User: How does a binder grip a site that mixes oily aromatic and methionine side chains with charged groups and a glycine-containing loop? My target is L-rhamnose mutarotase from Actinomycetes, and my binder is a nanobody.

Target: MVSTPTVDQILNDTTQKSDSRCGFVLRVREDKLDEYLQAHCHVWEEMRDALSRSGWRNYSLFVDPETAVVFGYFEADDVWQAMNCMENEEINTKWQAEMAQYFVQPDGGTNYFLSQYFYLQ

Starting nanobody: DVQLVESGGGLVQPGGSLRLSCVASGFDLIKYPMGWVRQAPGKGLEWVSEILMAPDITYADSVKGRFAISRDNAKNTLYLQMNRLKPEDTAVYYCARGEDGPSGKFYAGQGTQVTVSS

A model of the two together, with the target as the first chain:
């Protein structure tokens, strides 16, 4: 019988992580989820252009409608540089101002990055 | 060595503005959830704003439309622009770095005092 590694040990030792893939979690207000999703039916063309220009690829948003938890995933040559480029886009400031009403209040752990555990090429 | 150094606080009249700065060292701030938390006299901690990534920013209801979080990743510096300040905004403001996941653990600096008074 071998000892079972802890979750932290597994995540720290994994070789599956990469700077080319990013997963994250967002918390939306349950009473505003309908409006939030409607806003994403017609994402502004300037926002779409800015995401592409910043190098975001295969960007997907998933939602559990029972909990209003959103899971996001995207790829880039370097996700950190892609995030930085997007933060410098002026249209992002306008989008963030529009989206701010939909998110839960911050509590020190509202939104967070996920650790990649598995990757199949 | 993780270090967060806040500055830019001070005394301001109601309706005034201040810009807080937080210089981070020992880590790249873009790789972590970052935020501002404040503590008013005799009160507990109140999270004011968090940024994970563009386009994801959150604000406490009490500051929406008045405060704006931003960062300069090349300078490893986080900002909080505070406009239309009210006496209830009086507090020590701390820059905070979250951990991965929903743990609620965070690192904070020494804080900077903001006082809004006539």
């Amino acid at each position: 019988m071998v000892s079972t590694p802890t979750v932290d040990q597994i995540l720290n030792d994994t070789t599956q992580k990469s700077d080319s893939r990013c997963g994250f979690v967002l918390r939306v207000r349950e009473d505003k989820l309908d409006e939030y999703l409607q806003a994403h039916c017609h994402v502004w063309e300037e926002m779409r252009d800015a995401l592409s220009r910043s190098g975001w690829r295969n960007y997907s948003l998933f939602v559990d409608p029972e909990t209003a938890v959103v899971f996001g995933y995207f790829e880039a040559d370097d996700v950190w540089q892609a995030m930085n480029c997007m933060e410098n886009e002026e249209i992002n400031t306008k989008w963030q101002a529009e989206m701010a009403q939909y998110f839960v209040q911050p509590d020190g752990g509202t939104n967070y990055f996920l650790s990649q555990y598995f990757y199949l090429q | 060595d993780v270090q967060l150094v806040e500055s830019g606080g001070g005394l301001v009249q109601p309706g005034g503005s201040l810009r807080l700065s937080c210089v981070a060292s020992g880590f790249d701030l873009i790789k972590y959830p970052m935020g501002w938390v404040r503590q008013a006299p005799g009160k507990g901690l109140e999270w004011v704003s968090e940024i994970l990534m563009a386009p994801d920013i959150t604000y406490a209801d009490s500051v929406k439309g008045r405060f704006a979080i931003s960062r300069d990743n090349a300078k490893n510096t986080l900002y909080l622009q505070m406009n239309r300040l009210k006496p209830e905004d009086t507090a020590v403001y701390y820059c905070a770095r979250g951990e991965d996941g929903p743990s609620g653990k965070f690192y904070a600096g020494q804080g900077t005092q903001v006082t809004v008074s006539s």

Model: It has to cover nonpolar surface while finding partners for any polar groups it buries. All structures and binding effects here are computed predictions, not measurements. Residues are numbered sequentially along each chain, not by an antibody scheme.

User: Estimate whether changing the binder's glycine 104 to proline improves, impairs or maintains binding.

Model: It likely maintains predicted binding. Either residue only grazes the target's Gly108, so proline's rigid ring seems to have little to act on. The starting design stays.

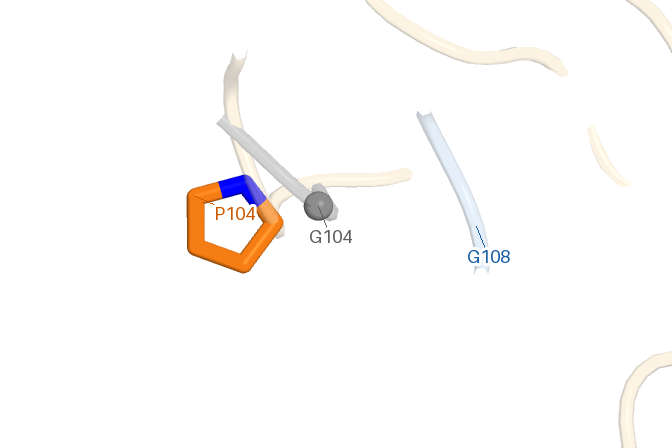
Glycine 104 to proline beside target Gly108, with the old side chain gray, the new one orange and target residues blue. Here and below, any dashes link polar atoms that lie close in one sampled model; the description keeps to bonds found in a majority of the models.

User: Explain briefly how proline 55 to serine changes binding.

Model: It sharply erodes predicted binding and is dropped. Pro55 rests against the target's Trp95, whereas the mutant cannot be placed reliably on the target. A small polar side chain may suit these aromatic surroundings poorly.

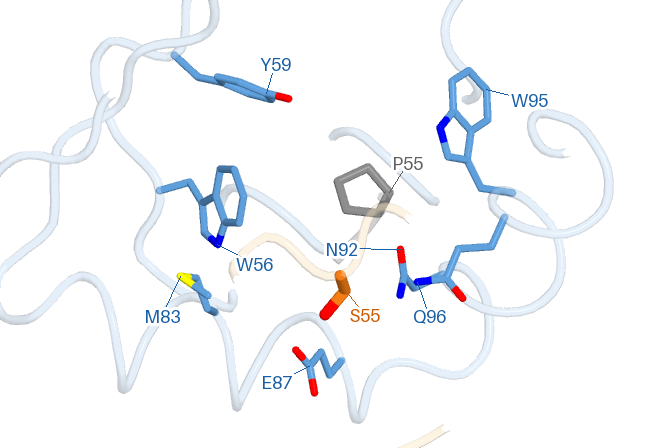
Proline 55 to serine, laid onto the earlier pose, near target Trp56, Tyr59 and Trp95.

User: Good or bad for binding: glutamate 50 to tyrosine?

Model: Neither, as modelled. Glu50 hydrogen-bonds to the target's Thr110 and the backbone of Gly108 and Gly109, but sits near the like-charged Asp107. Tyrosine keeps contact with target Pro106 and bonds to the Asn111 backbone instead, while binder Asp61 gains a hydrogen bond to target Gln105. Gains and losses may cancel, and Glu50 stays.

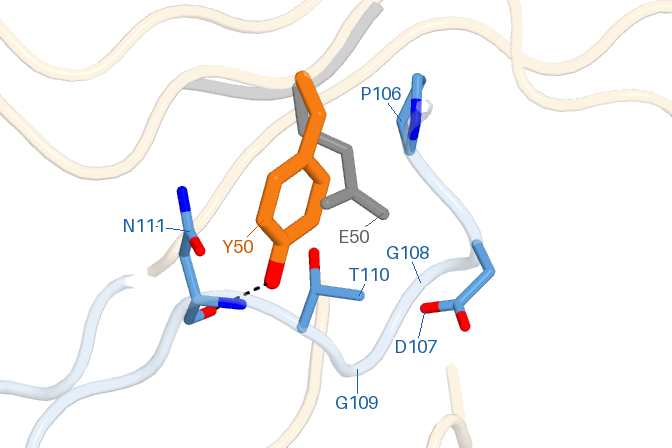
Glutamate 50 to tyrosine along the target loop from Pro106 to Asn111.

User: Compared with the best design so far, does lysine 31 to glutamate improve binding?

Model: No, predicted binding declines steeply, so Lys31 stays. Lysine lies against the target's Trp80, and the mutant has no dependable bound arrangement. An electron-rich indole ring plausibly prefers a long, positive side chain to a carboxylate.

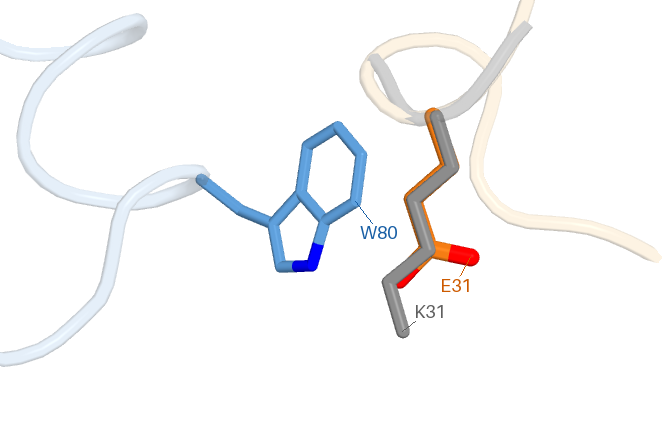
Lysine 31 to glutamate, superimposed on the earlier pose, beside target Trp80.

User: Does aspartate 100 to asparagine improve, impair or maintain binding?

Model: It is predicted to improve it. Aspartate hardly reaches the target's Phe113, whereas asparagine sits against it and hydrogen-bonds to its backbone. An amide can donate a hydrogen bond where a carboxylate cannot, which may explain the gain. This mutant becomes the best design so far, and Asn100 carries forward.

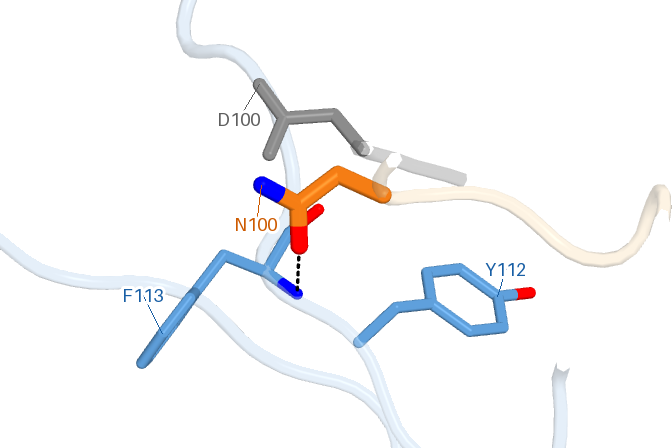
Aspartate 100 to asparagine beside target Tyr112 and Phe113.

User: How does glutamate 50 to asparagine change binding?

Model: It leaves predicted binding about as is. Asparagine only brushes the target's Pro106 and Asp107, giving up hydrogen bonds to Gly108 and Thr110. Relief of the repulsion from Asp107 may compensate, as it may with tyrosine. Glu50 is retained.

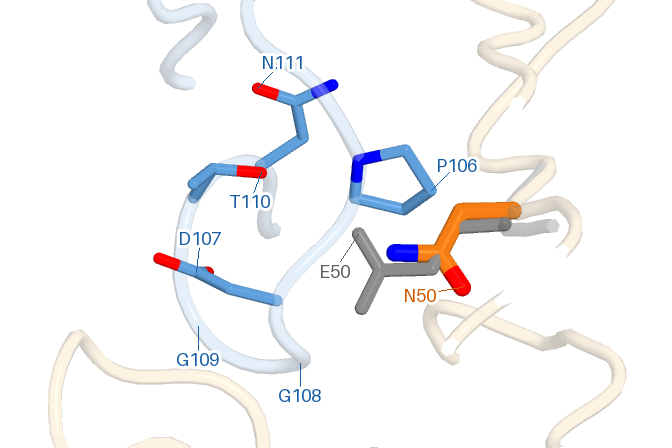
Glutamate 50 to asparagine near target Pro106, Asp107, Gly108 and Thr110.

User: Is glycine 101 to valine good or bad for binding?

Model: Neither, by prediction. Both residues just skim the target's Gly109 and Tyr112, so the added bulk apparently covers little surface. Gly101 stays.

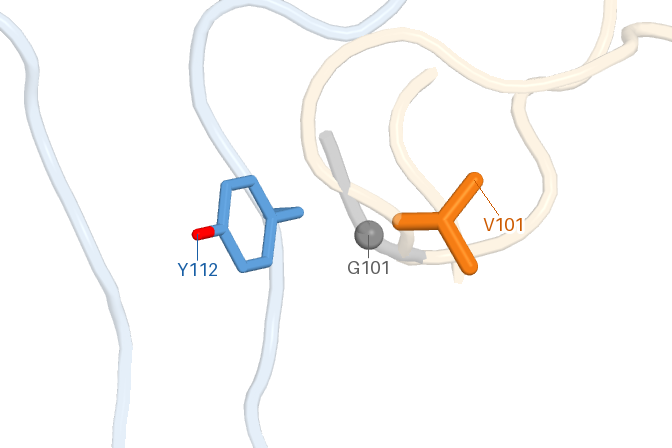
Glycine 101 to valine beside target Tyr112.

User: Does the binder's tyrosine 59 to leucine beat the best design so far?

Model: No, computed binding is on a par. Tyrosine lightly touches the target's Gln105 and Pro106, and leucine only Pro106. Binder Glu50 gains hydrogen bonds to the backbone of target Asp107 and Thr110, without evident benefit. The replacement is not kept.

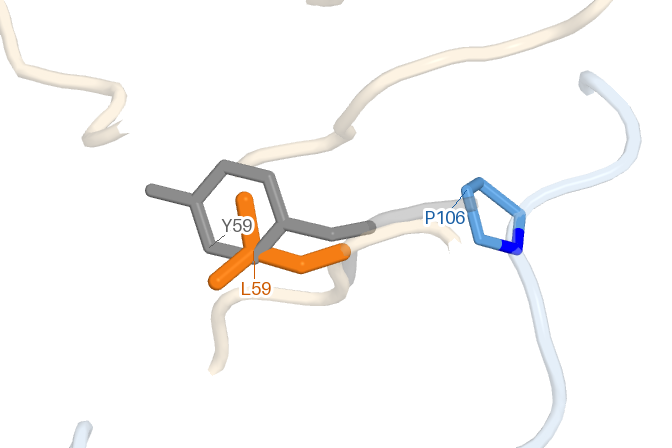
Tyrosine 59 to leucine beside target Pro106.

User: Estimate the effect of alanine 54 to valine.

Model: It likely maintains modelled binding. Valine keeps contact with the target's Glu87 and adds Asn92, but alanine's backbone hydrogen bond to target Gln96 is lost. That looks like an even trade, and Ala54 stays.

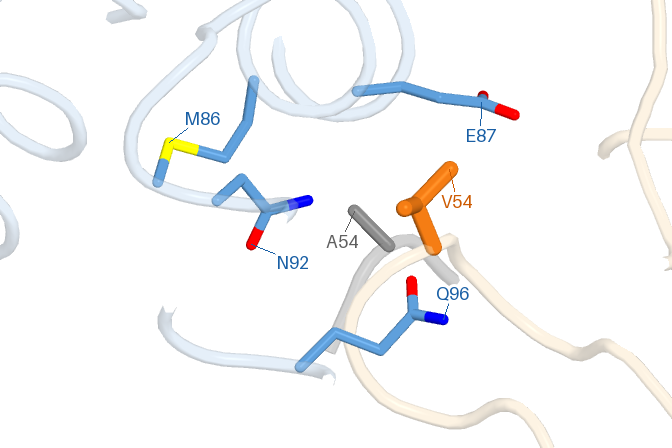
Alanine 54 to valine among target Met86, Glu87, Asn92 and Gln96.

User: What does proline 102 to serine do?

Model: It leaves expected binding much the same. Proline leans on the target's Tyr112, which serine scarcely reaches, suggesting that this contact contributes little. Pro102 remains.

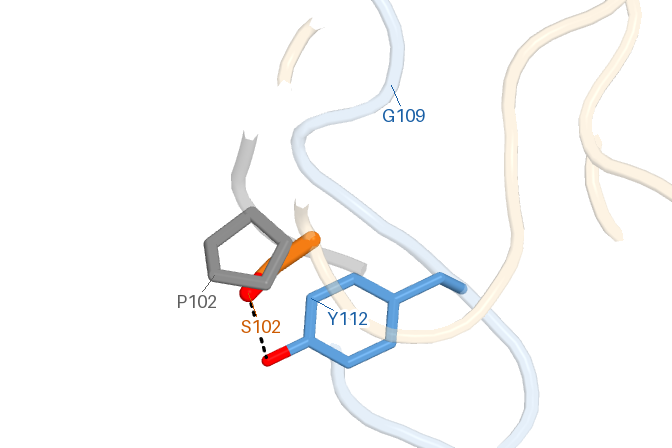
Proline 102 to serine near target Gly109 and Tyr112.

User: Good or bad: leucine 52 to glutamine?

Model: Neither, in the prediction. Leucine lies against the target's Asn111, Tyr112 and Phe113, while the more polar glutamine keeps only Asn111. The contacts do not explain why losing the aromatic neighbours is tolerated. Leu52 stays.

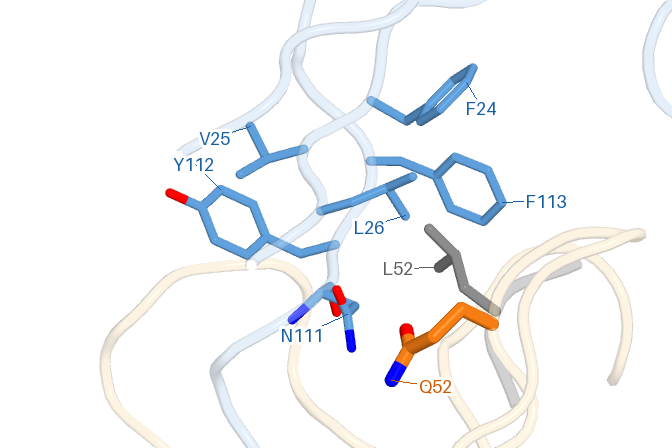
Leucine 52 to glutamine near target Asn111, Tyr112 and Phe113.

User: Does methionine 53 to isoleucine improve on the best design so far?

Model: No, predicted binding is comparable. Methionine meets the target's Phe24, Met83 and Phe113. Isoleucine, also hydrophobic, keeps these and adds Trp56 and Phe74, but binder Ala54 loses contact with target Glu87, perhaps offsetting any gain. Met53 stays.

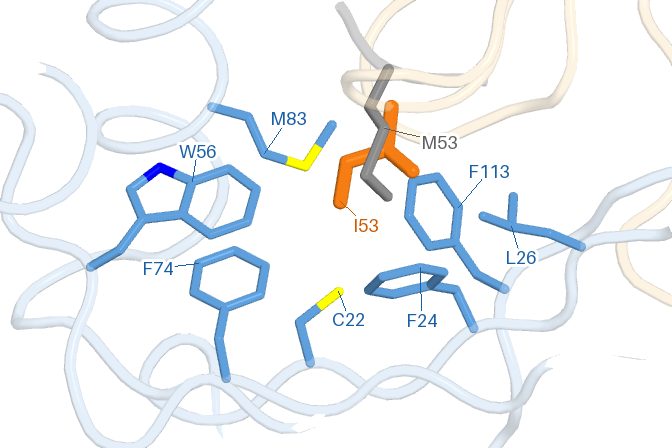
Methionine 53 to isoleucine among target Phe24, Trp56, Phe74, Met83 and Phe113.

User: Would lysine 31 to glycine improve, impair or maintain binding?

Model: It is expected to impair it and is discarded. Glycine makes only glancing contact with the target's Trp80 and Phe113. The likely cost is the loss of lysine's long chain against the tryptophan ring.

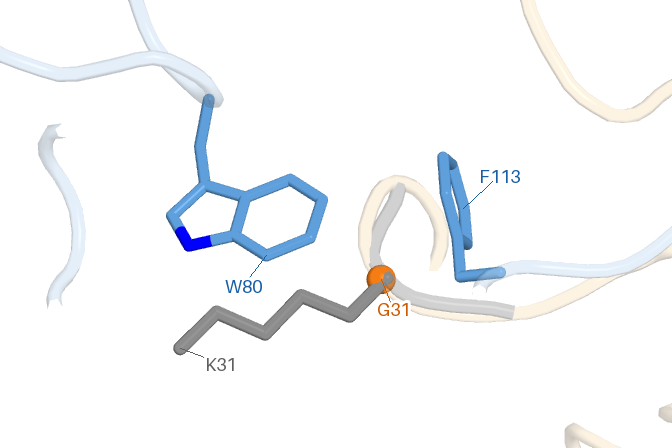
Lysine 31 to glycine near target Trp80 and Phe113.

User: How does lysine 31 to valine affect binding?

Model: It erodes predicted binding, so Lys31 stays. Valine still sits against the target's Trp80, so contact alone does not explain the decline. Taken with glutamate and glycine, it suggests that lysine's reach, its positive charge or both matter.

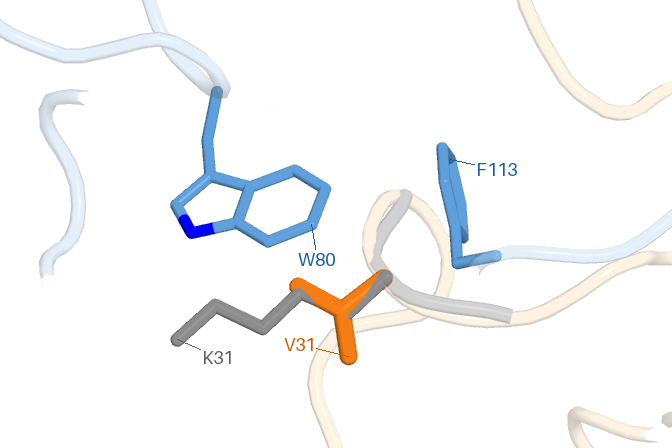
Lysine 31 to valine near target Trp80 and Phe113.

User: Good or bad for binding: isoleucine 30 to valine?

Model: Bad, as computed. Isoleucine spans Trp80, Met83 and Asn84 on a target helix. Valine, one carbon smaller, loses Asn84 and probably fills this patch less well. Ile30 is kept.

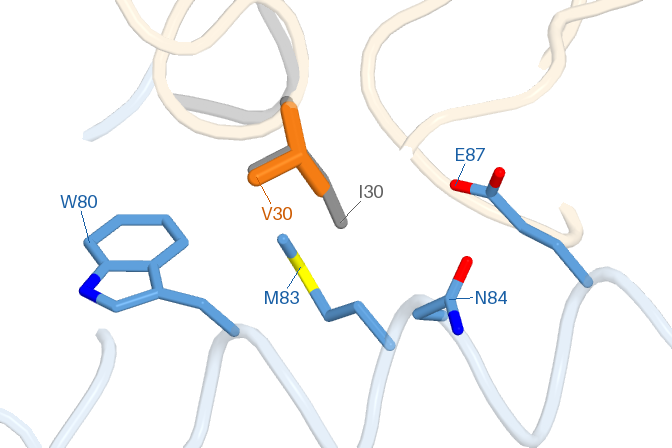
Isoleucine 30 to valine beside target Trp80, Met83, Asn84 and Glu87.

User: Against the best design so far, does proline 55 to phenylalanine improve binding?

Model: Yes, predicted binding improves, and the replacement is kept. In the best design so far, proline only skirts the target's Asn92, Trp95, Gln96 and Phe103. Phenylalanine nestles against target Met47, Trp56, Tyr59 and Met86. Its ring seems to fill a hydrophobic pocket beyond proline's reach, which also fits serine's poor showing.

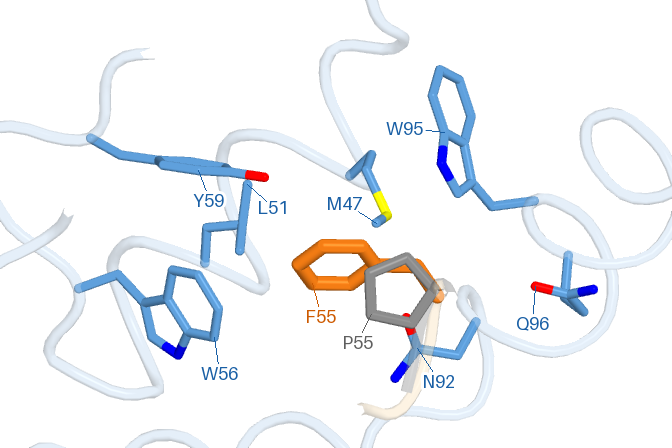
Proline 55 to phenylalanine among target Met47, Trp56, Tyr59 and Trp95.

User: Which design is best overall?

Model: The one combining aspartate 100 to asparagine with proline 55 to phenylalanine. It is predicted to bind far better than the starting nanobody, with a confidently modelled interface.

Final nanobody: DVQLVESGGGLVQPGGSLRLSCVASGFDLIKYPMGWVRQAPGKGLEWVSEILMAFDITYADSVKGRFAISRDNAKNTLYLQMNRLKPEDTAVYYCARGENGPSGKFYAGQGTQVTVSS

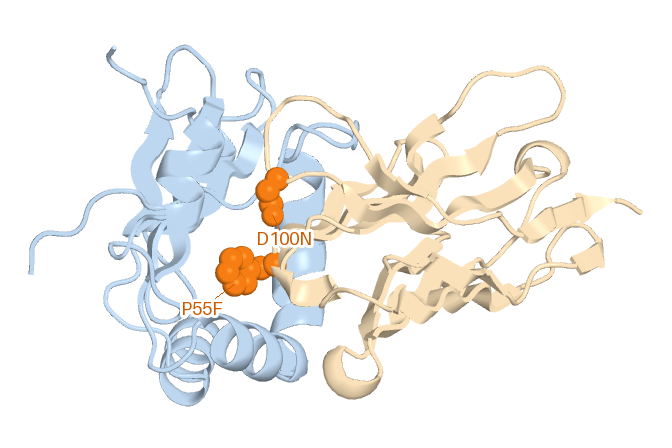
The final complex, with the target pale blue, the binder pale orange and the replaced side chains, Phe55 and Asn100, as orange spheres.

User: What does this target want from a binder?

Model: The predictions favor a large aromatic side chain at binder position 55, among the target's methionines and aromatic rings, and a neutral amide at 100, bonding to the backbone of target Phe113. They also favor keeping Ile30 and Lys31 against target Trp80.

Binder position 53 accepts either methionine or isoleucine in its hydrophobic surroundings, and the replacements tried at 50, 52, 54, 59, 101, 102 and 104 make little predicted difference. Binder Arg71 forms a salt bridge with target Glu87, and binder Trp47, Asp56 and Asn73 supply hydrogen bonds, but no mutant tests their importance.

The predictions argue against serine at binder position 55, against shortening Ile30, and against a small or acidic residue in place of Lys31.